Designing an antibody against an EthD domain-containing protein

The target is an EthD domain-containing protein from Leotiomycetes, whose residues appear without a prefix: MAPPGLLWVNSKITSPQVSKDSFNKWYNQVHIPDIFASQGIESACRYKSTNPSADHPYLALYHIKDLDFLISAEFQAIPRTSTDYFPGPTHLCFDYAHFTSRIYEHIDTYEPDPVVSAAQRILISLL

The starting antibody Fv has heavy (H:) and light (L:) chains, each numbered sequentially: VH: EVQLVESGGGLMRPGGSLKLSCAASGFDFDEYVLSWVRQTPEKRLEWVAYIFWGSTLTYYADTEKGRFTISRDNAKNTLYLQLSSLKIEDTAMYYCVRSDFEQFDIHYWGQGTSVTVSS VL: DIKMTQSPSSMYASLGERVTFTCKASQDRSYGLSWFQQRPGKSPKTLIYRIYKLQDGVPSRFSGSGSGQDYSLTISSLEYEDMGVYFCLQAANPPRTFGGGTKLELK

A model of the two together, with the target as the first chain:
């Protein structure tokens, strides 16, 4: 069993045939749900750089249950094509955007005051 | 210029051990998936192993699983393959290759280092 | 495992001729198909990746095509330096598998 970890993915659009809105719709409505369907991740977050000159302005973070998922057939089977969002002939996301990735092993999690948060929810429900 | 230079091959008997090295230059070594691909005397190409840039994730082909160990030293820009319990069918030219993470496209090949296993 | 079949094992062609290599997959592919050239005594060199994308530094006389199970590499006009063995690779599905190669020789 490999440890849990993080998949860090930067991306940029490399073709005028794919708009920012279309790329982000694909990412949010198709790609991330497909990744969740593989059942290898715990959560996903997407971010955009505040730097207008950033070379790869989009960031996705995936919390991975077991890092061996990243070398699995399940990870490799995640769809990379979409006929609705990427032009032919391949409809392949890699033909219209560039992705770079980093992998981190989980060391520790810090959650300030998780007991207070639970107590606050109970208190609110009693009011 | 991307360069991948393998070394450490030789003539071995069955059951022997050998450590291959691949010296890399011309790119940010610790940002790429690195792999070993071998070519048999019959000219068949086979993927042997690969290692992610963090050195925590490795993959081995089923035929050599448990006998070979891939590793990397990012401070020395060097990829390694430890061959153990060598068999005659491990006779091949061993290539170091650089590939991407998402699709495993091979863009650069090393020169190769020869391993011959015979009794 | 996806088997990649290249036939014939050898071809003969004349300088200036159009040459086409074929590679058949045992299952449908949608991407992750590459072509390599190995000149005599040399290591393999990438020509084409993702079915039809030309590797930097490769002459434009090389092109790739195909879909489903059937893929081709074409040399539009054969040159002397094109002699060697040509291999395909499917890398989209583990285990990643190579074709057996086709040797190109001058008539």
């Amino acid at each position: 069993m490999a440890p849990p970890g993080l998949l860090w993915v930067n991306s940029k659009i490399t073709s005028p045939q794919v708009s920012k809105d279309s790329f982000n719709k694909w990412y949010n409505q198709v790609h991330i749900p497909d990744i969740f369907a593989s059942q290898g991740i715990e959560s996903a977050c997407r971010y955009k750089s505040t730097n207008p000159s950033a070379d790869h302005p989009y960031l996705a973070l995936y919390h991975i249950k077991d890092l061996d998922f990243l070398i699995s057939a399940e990870f490799q089977a995640i769809p990379r094509t979409s006929t609705d969002y990427f032009p032919g002939p391949t409809h392949l996301c890699f033909d219209y955007a560039h992705f770079t990735s980093r992998i981190y092993e989980h060391i520790d999690t810090y959650e300030p005051d998780p007991v207070v948060s639970a107590a606050q929810r109970i208190l609110i429900s009693l009011l | 210029e991307v360069q991948l230079v393998e070394s450490g091959g030789g003539l071995m008997r069955p059951g022997g051990s050998l450590k291959l090295s691949c010296a890399a230059s011309g790119f940010d070594f610790d940002e790429y998936v690195l792999s070993w691909v071998r070519q048999t005397p019959e000219k068949r190409l086979e993927w042997v192993a690969y290692i992610f840039w963090g050195s925590t994730l490795t993959y081995y082909a089923d035929t050599e699983k448990g006998r070979f160990t891939i590793s990397r030293d990012n401070a020395k820009n060097t990829l390694y393959l430890q061959l153990s319990s060598l068999k005659i069918e491990d006779t091949a030219m061993y290539y170091c290759v650089r590939s991407d993470f998402e699709q495993f496209d091979i863009h650069y090949w090393g020169q190769g280092t020869s391993v011959t296993v015979s009794s | 495992d996806i088997k990649m079949t290249q036939s014939p094992s050898s071809m003969y062609a004349s300088l200036g001729e159009r040459v086409t290599f074929t590679c058949k997959a045992s299952q449908d592919r949608s991407y992750g198909l590459s072509w390599f050239q190995q000149r005599p005594g040399k290591s393999p060199k990438t020509l084409i990746y993702r079915i039809y994308k030309l590797q930097d530094g490769v002459p434009s006389r090389f092109s790739g095509s195909g879909s489903g199970q059937d893929y081709s590499l074409t040399i539009s006009s054969l040159e002397y330096e094109d002699m060697g063995v040509y291999f395909c690779l499917q890398a989209a599905n583990p285990p990643r598998t190579f074709g057996g190669g086709t040797k190109l020789e001058l008539k």

All structures and binding outcomes here are computed predictions, not measurements.

The first variant pairs L:p.Ser30Ala in CDR-L1 with L:p.Tyr52Phe in CDR-L2. L:Ser30 grazes the target's Thr90, while L:Tyr52 rests on the loop residues Pro89 and Thr90. Is predicted binding increased, decreased or unchanged? Essentially unchanged, so the starting design remains the parent sequence. L:Ala30 brushes Thr81, and L:Phe52 keeps only Thr90. Neither lost hydroxyl seems important.

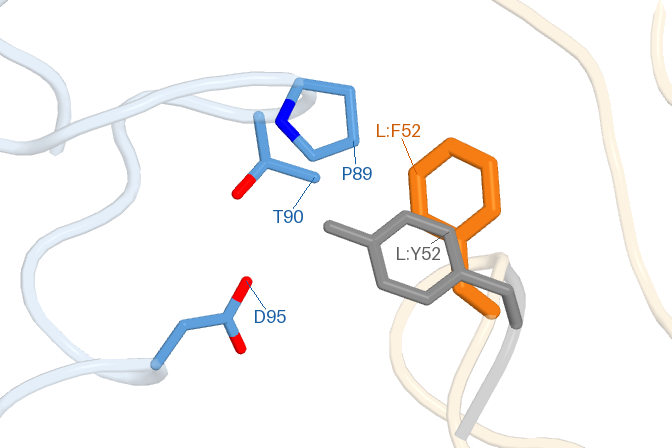
L:p.Tyr52Phe beside Pro89, Thr90 and Asp95, with the old side chain gray, the new one orange and target residues blue. The close-ups each come from a single predicted structure, whose polar contacts are dashed; the description keeps to bonds found in a majority of the models.

In CDR-H3, H:Glu102 lies against Phe94 and hydrogen-bonds to Ser101. In CDR-L3, L:Arg96 hydrogen-bonds to Gln76. Do H:p.Glu102Leu and L:p.Arg96Ser together help, hurt or prove neutral? The prediction is neutral, and neither is kept. L:Ser96 loses touch with the target, while H:Leu102 meets Val9, Phe99 and Ser101. New hydrophobic packing may offset the lost hydrogen bonds.

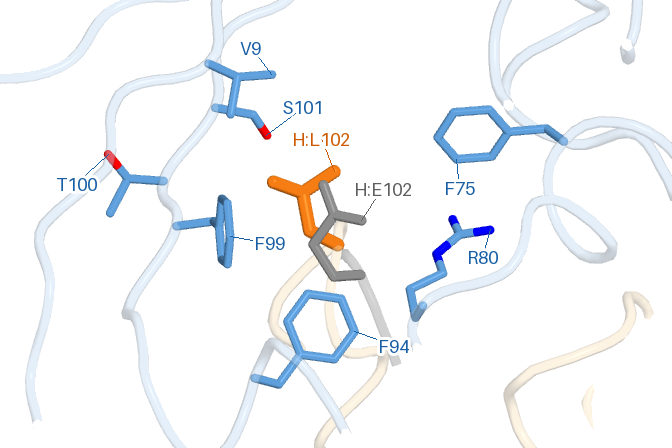
H:p.Glu102Leu among target residues including Val9, Phe94, Phe99 and Ser101.

L:Ala92 in CDR-L3 only skims Gln76. Is L:p.Ala92Asp good or bad for binding? Neither, as modelled, and the parent sequence stays. The aspartate is just as distant, so its charge probably has little to act on.

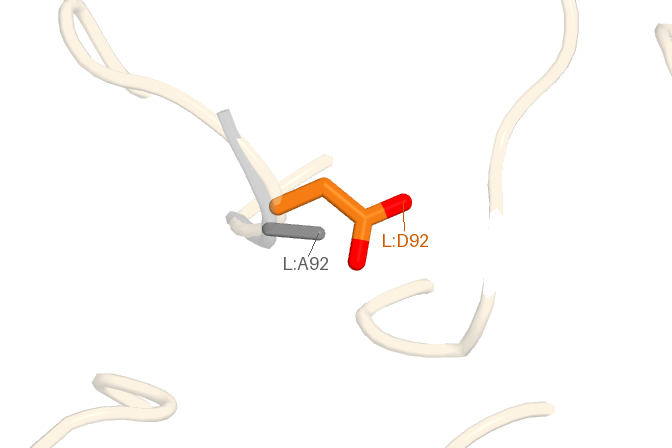
L:p.Ala92Asp, with no target residue near enough to draw.

L:Lys53 in CDR-L2 forms a salt bridge with Asp95. True or false: L:p.Lys53Arg changes predicted binding very little? True, and the swap is not kept. Arginine makes only glancing contact with Asp95, suggesting that this salt bridge is dispensable.

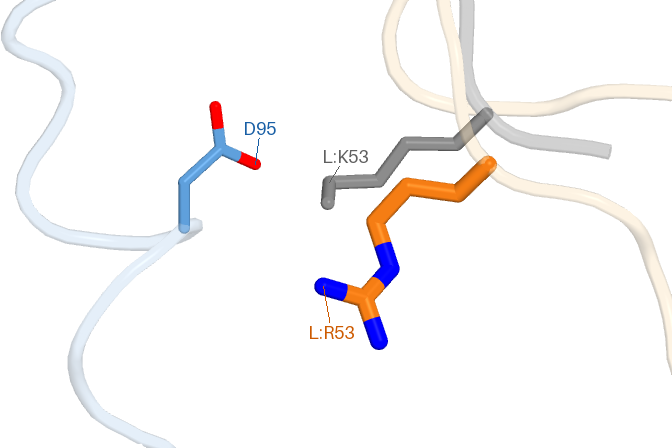
L:p.Lys53Arg next to Asp95.

H:Leu57 in CDR-H2 nestles against Leu67 and Leu70 on a helix and Ile103 on a strand. Does H:p.Leu57Lys increase binding, decrease it or leave it unchanged? Predicted binding decreases, and the swap is dropped. The complex cannot be modelled reliably, so the new contacts are unknown. A charge is probably unwelcome on such a hydrophobic patch.

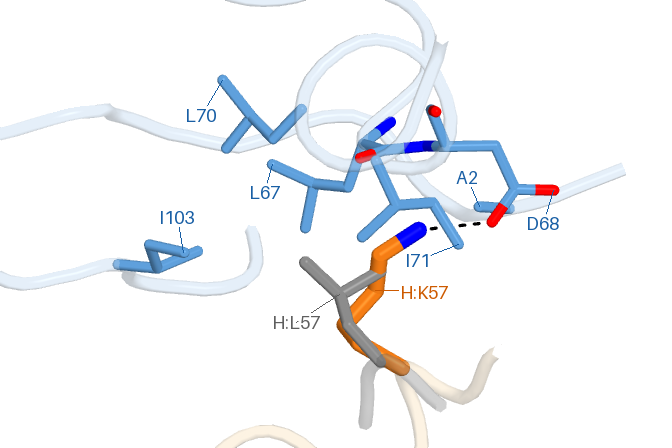
H:p.Leu57Lys near Leu67, Leu70, Ile71 and Ile103.

The next variant combines H:p.Glu102Leu with L:p.Tyr52Lys, replacing the glutamate at Phe94 and Ser101 and the ring on Pro89 and Thr90. Helps, hurts or neutral? The pair is predicted to hurt and is set aside. H:Leu102 contacts Phe94 and Phe99, but L:Lys52 scarcely reaches Pro89. Since that leucine is tolerated in an earlier pairing, the lost ring is the likelier cause, though neither swap is tested alone.

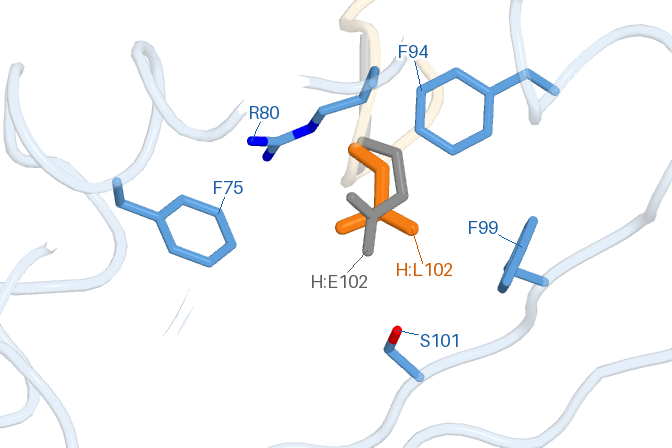
H:p.Glu102Leu with Phe75, Arg80, Phe94, Phe99 and Ser101.

L:Tyr31 in CDR-L1 leans on the loop residues Arg80 and Leu92, and H:Leu57 covers Leu67, Leu70 and Ile103. Is L:p.Tyr31Leu with H:p.Leu57Pro good or bad? Bad for predicted binding, so both are discarded. L:Leu31 just brushes Arg80, and H:Pro57 shifts to Leu67 and Ile71. Either the smaller side chain at L:31 or proline's constraint on CDR-H2 could be responsible.

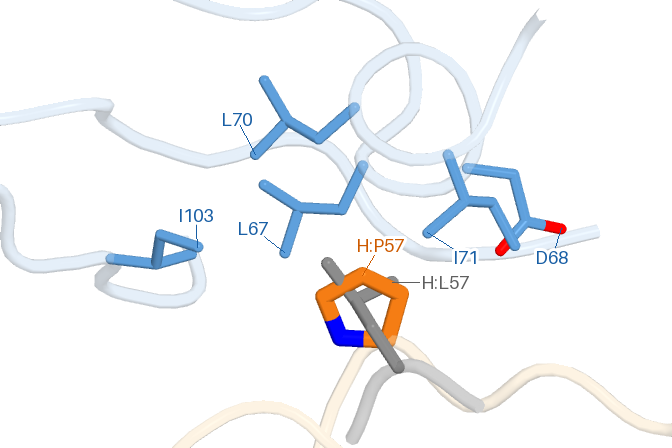
H:p.Leu57Pro near Leu67, Leu70, Ile71 and Ile103.

True or false: L:p.Tyr31Trp, enlarging the ring on Arg80 and Leu92, changes binding very little? True in the prediction, and the parent sequence stands. Tryptophan holds both contacts and also reaches Phe94. Either ring appears to suit this loop, with no clear reward for extra size.

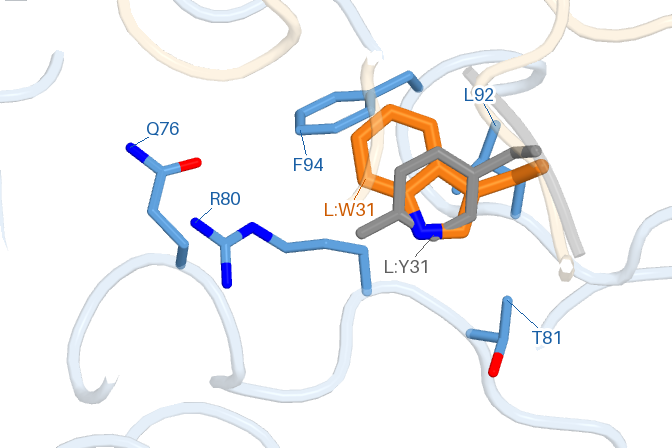
L:p.Tyr31Trp with Arg80, Leu92 and Phe94.

H:Phe52 in CDR-H2 sits on Ile71 and Ile103, while H:Phe104 in CDR-H3 grazes Gln76. With H:p.Phe52Arg and H:p.Phe104Tyr, is binding increased, decreased or unchanged? Sharply decreased, by prediction, and both are dropped. No trustworthy binding arrangement emerges. Placing a charge against isoleucines is the more plausible culprit, although the swaps are not separated.

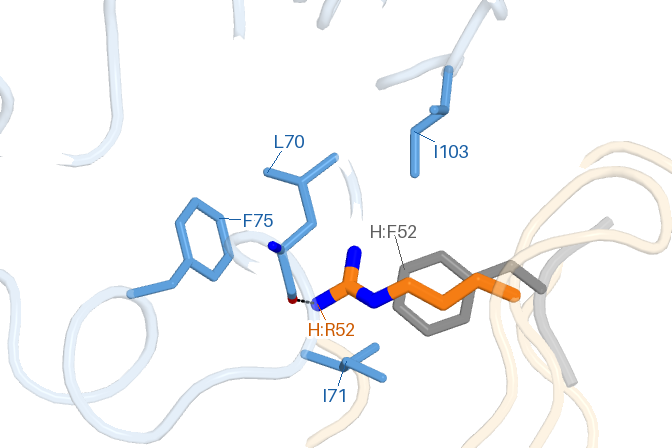
H:p.Phe52Arg near Leu70, Ile71, Phe75 and Ile103.

Now H:p.Phe52Leu replaces that same ring on Ile71 and Ile103, and L:p.Pro94Asn replaces a CDR-L3 proline resting on Gln76. Does this variant help, hurt or prove neutral? It is predicted to help and becomes the parent sequence. H:Leu52 stays on Ile71, which H:Tyr50 now contacts too. L:Asn94 hydrogen-bonds to the backbone of Ile71 and, through its own backbone, to Gln76. Unlike proline, asparagine can donate hydrogen bonds, which may explain the gain, though H:Leu52 could contribute.

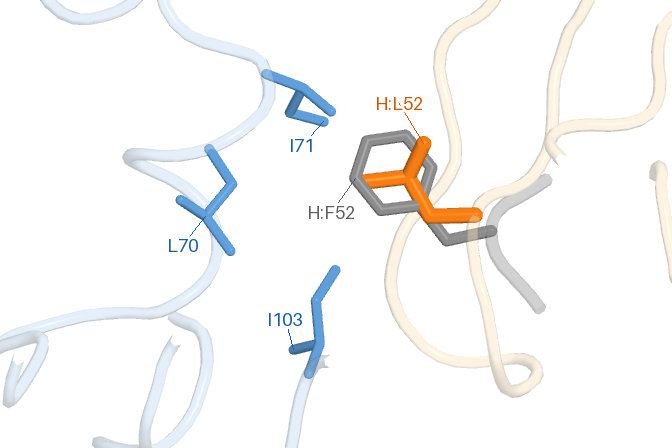
H:p.Phe52Leu beside Leu70, Ile71 and Ile103.

In this parent sequence, H:Glu102 touches Phe94, Phe99 and Thr100 and hydrogen-bonds to the side chain and backbone of Ser101. Is H:p.Glu102Gly good or bad? Bad for modelled binding, and glutamate stays. Glycine makes no lasting contact. Given that leucine can be tolerated here, filling the space may matter more than carrying a charge.

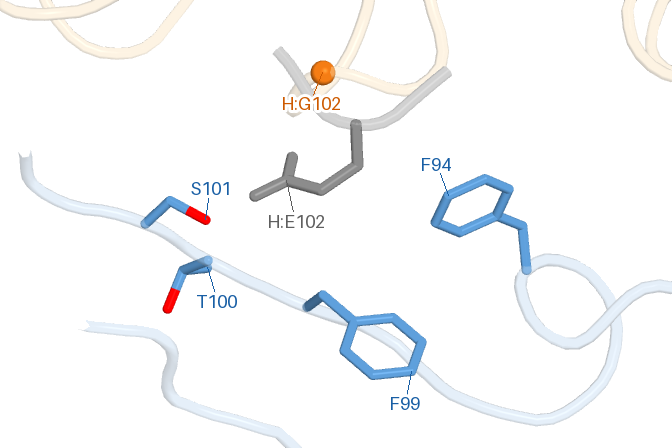
H:p.Glu102Gly with Phe94, Phe99, Thr100 and Ser101.

H:Tyr50 in CDR-H2 lies against Ile71. True or false: H:p.Tyr50Gly changes binding very little? False; predicted binding deteriorates, and the tyrosine is retained. Glycine leaves Ile71, and although H:Tyr59 moves in, L:Asn94 loses its hydrogen bond to that residue's backbone. The ring may both cover Ile71 and support the neighboring light-chain loop.

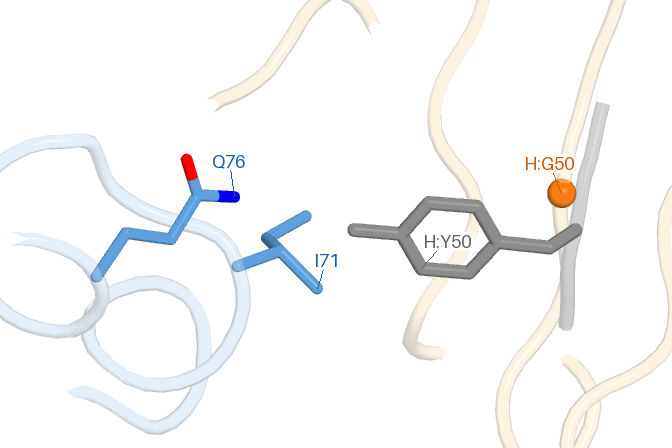
H:p.Tyr50Gly near Ile71 and Gln76.

By now H:Phe104 has no stable target contact, and L:Lys53 only skims Asp95. Do H:p.Phe104Gly and L:p.Lys53Gln increase binding, decrease it or leave it unchanged? Predicted binding increases, and both enter the parent sequence. L:Gln53 hydrogen-bonds to Asp95. H:Gly104 stays clear of the target, but H:Glu102 trades Phe99 and Thr100 for Phe75 and a salt bridge with Arg80, and L:Asn94 bonds further with Gln76. Glycine may let CDR-H3 resettle, but the credit cannot be divided.

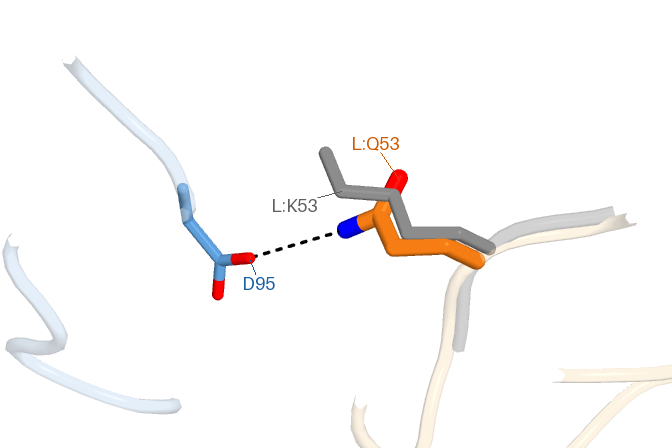
L:p.Lys53Gln next to Asp95.

H:Leu52 contacts Ile71 and Ile103, while L:Asn94 hydrogen-bonds to Ile71 and Gln76. Are H:p.Leu52Lys and L:p.Asn94Arg helpful, harmful or neutral? Very harmful to predicted binding, so neither is kept. H:Lys52 hardly reaches Ile103, and L:Arg94 lies on Ile71 without the asparagine's hydrogen bonds. The salt bridge to Arg80 also goes. This echoes the variant with arginine at H:52, though either swap could do the damage.

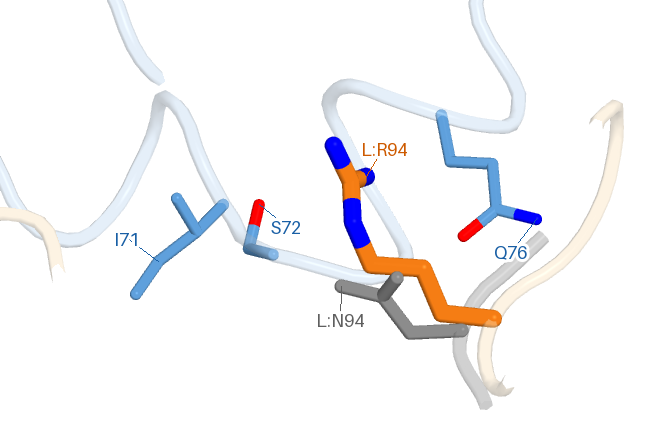
L:p.Asn94Arg with Ile71, Ser72 and Gln76.

H:Trp53 in CDR-H2 covers the strand residues Ser101 and Ile103. L:Arg50 in CDR-L2 rests on Phe94, hydrogen-bonds to its backbone and forms a salt bridge with Asp95. Is H:p.Trp53Asp with L:p.Arg50Thr good or bad? The prediction is bad, and the parent sequence stays. H:Asp53 retains only Ile103, and L:Thr50 touches only Leu92. Threonine lacks arginine's reach and charge, and aspartate may be poorly suited beside an isoleucine, so both could contribute.

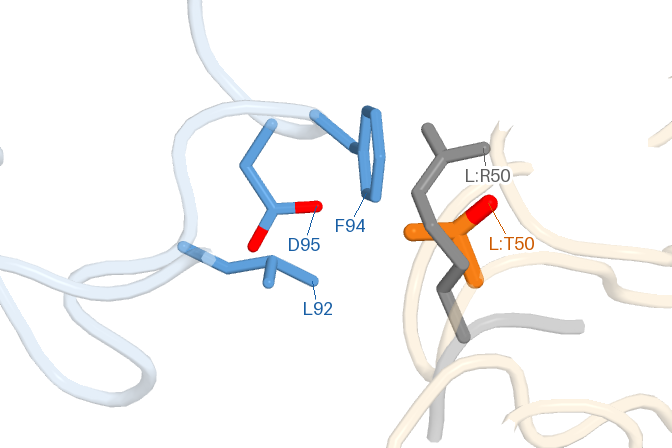
L:p.Arg50Thr near Leu92, Phe94 and Asp95.

H:p.Leu52Phe restores the original residue on Ile71 and Ile103, while L:p.Tyr52His replaces the ring on Pro89 and Thr90. True or false: together they change predicted binding very little? True, and neither is carried forward. H:Phe52 contacts both isoleucines, while L:His52 only brushes Thr90. Either hydrophobic residue seems to serve at H:52, hinting that L:Asn94 accounts for the earlier gain. L:52 apparently needs little packing, which leaves the loss in its lysine variant unexplained by contacts alone.

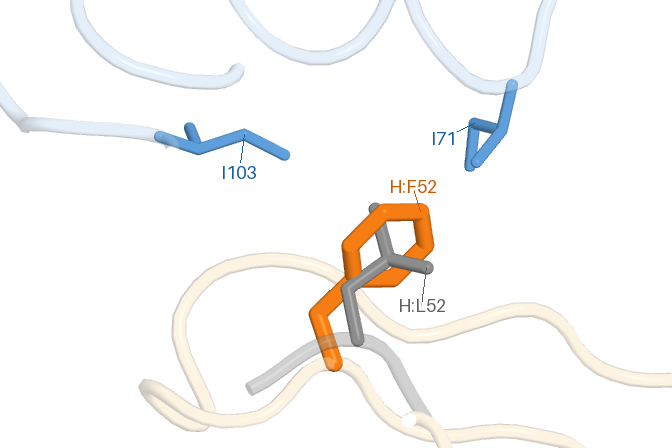
H:p.Leu52Phe beside Ile71 and Ile103.

H:p.Trp53Gln replaces the large ring on Ser101 and Ile103. Is binding increased, decreased or unchanged? Increased, as predicted, and the swap joins the parent sequence. Glutamine still lies against both residues and adds hydrogen bonds to the backbone and side chain of Ser101. Its neutral amide probably satisfies polar groups that tryptophan merely covers and the shorter aspartate does not engage.

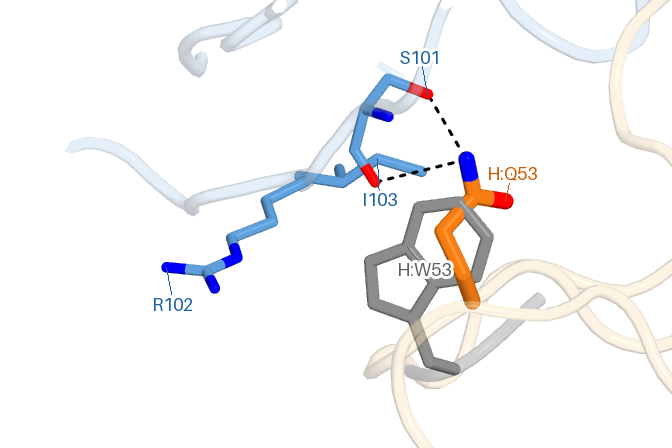
H:p.Trp53Gln with Ser101, Arg102 and Ile103.

This last variant is the best overall, with a confidently modelled interface and predicted binding far better than at the start. It carries H:p.Phe52Leu, H:p.Trp53Gln, H:p.Phe104Gly, L:p.Lys53Gln and L:p.Pro94Asn.

Its sequence is: VH: EVQLVESGGGLMRPGGSLKLSCAASGFDFDEYVLSWVRQTPEKRLEWVAYILQGSTLTYYADTEKGRFTISRDNAKNTLYLQLSSLKIEDTAMYYCVRSDFEQGDIHYWGQGTSVTVSS VL: DIKMTQSPSSMYASLGERVTFTCKASQDRSYGLSWFQQRPGKSPKTLIYRIYQLQDGVPSRFSGSGSGQDYSLTISSLEYEDMGVYFCLQAANNPRTFGGGTKLELK

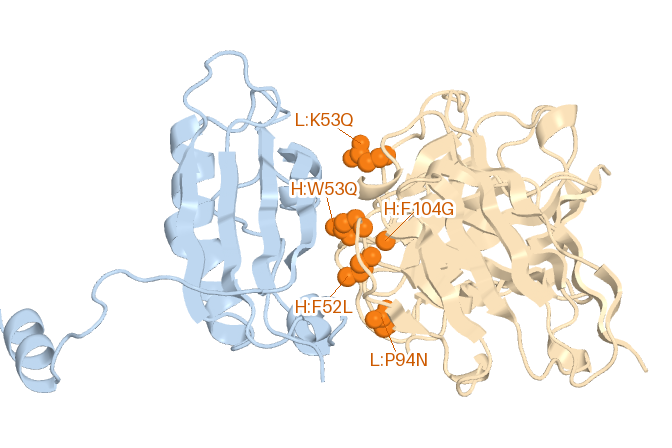
The final complex, with the target pale blue, the binder pale orange and side chains that differ from the start as orange spheres.

What does this target want from a binder? The predictions favor hydrophobic cover for Leu67, Ile71 and Ile103, supplied by tyrosine at H:50, leucine or phenylalanine at H:52 and leucine at H:57. Around that patch they favor neutral amides: glutamine at H:53 for Ser101, asparagine at L:94 for Gln76 and the Ile71 backbone and, less certainly, glutamine at L:53 for Asp95, which arrives together with glycine at H:104.

They also favor keeping a substantial side chain at H:102, where glutamate reaches Phe75, Phe94 and Arg80. Paired swaps give weaker support for an aromatic ring at L:31, arginine at L:50 and a ring of some kind at L:52. H:Glu31 pairs with Arg102, H:Phe101 contacts Leu70 and Phe75, and H:Gln103 touches Phe94, but none of these is varied. The predictions argue against positive charges at H:52 or H:57 and against glycine at H:50 or H:102.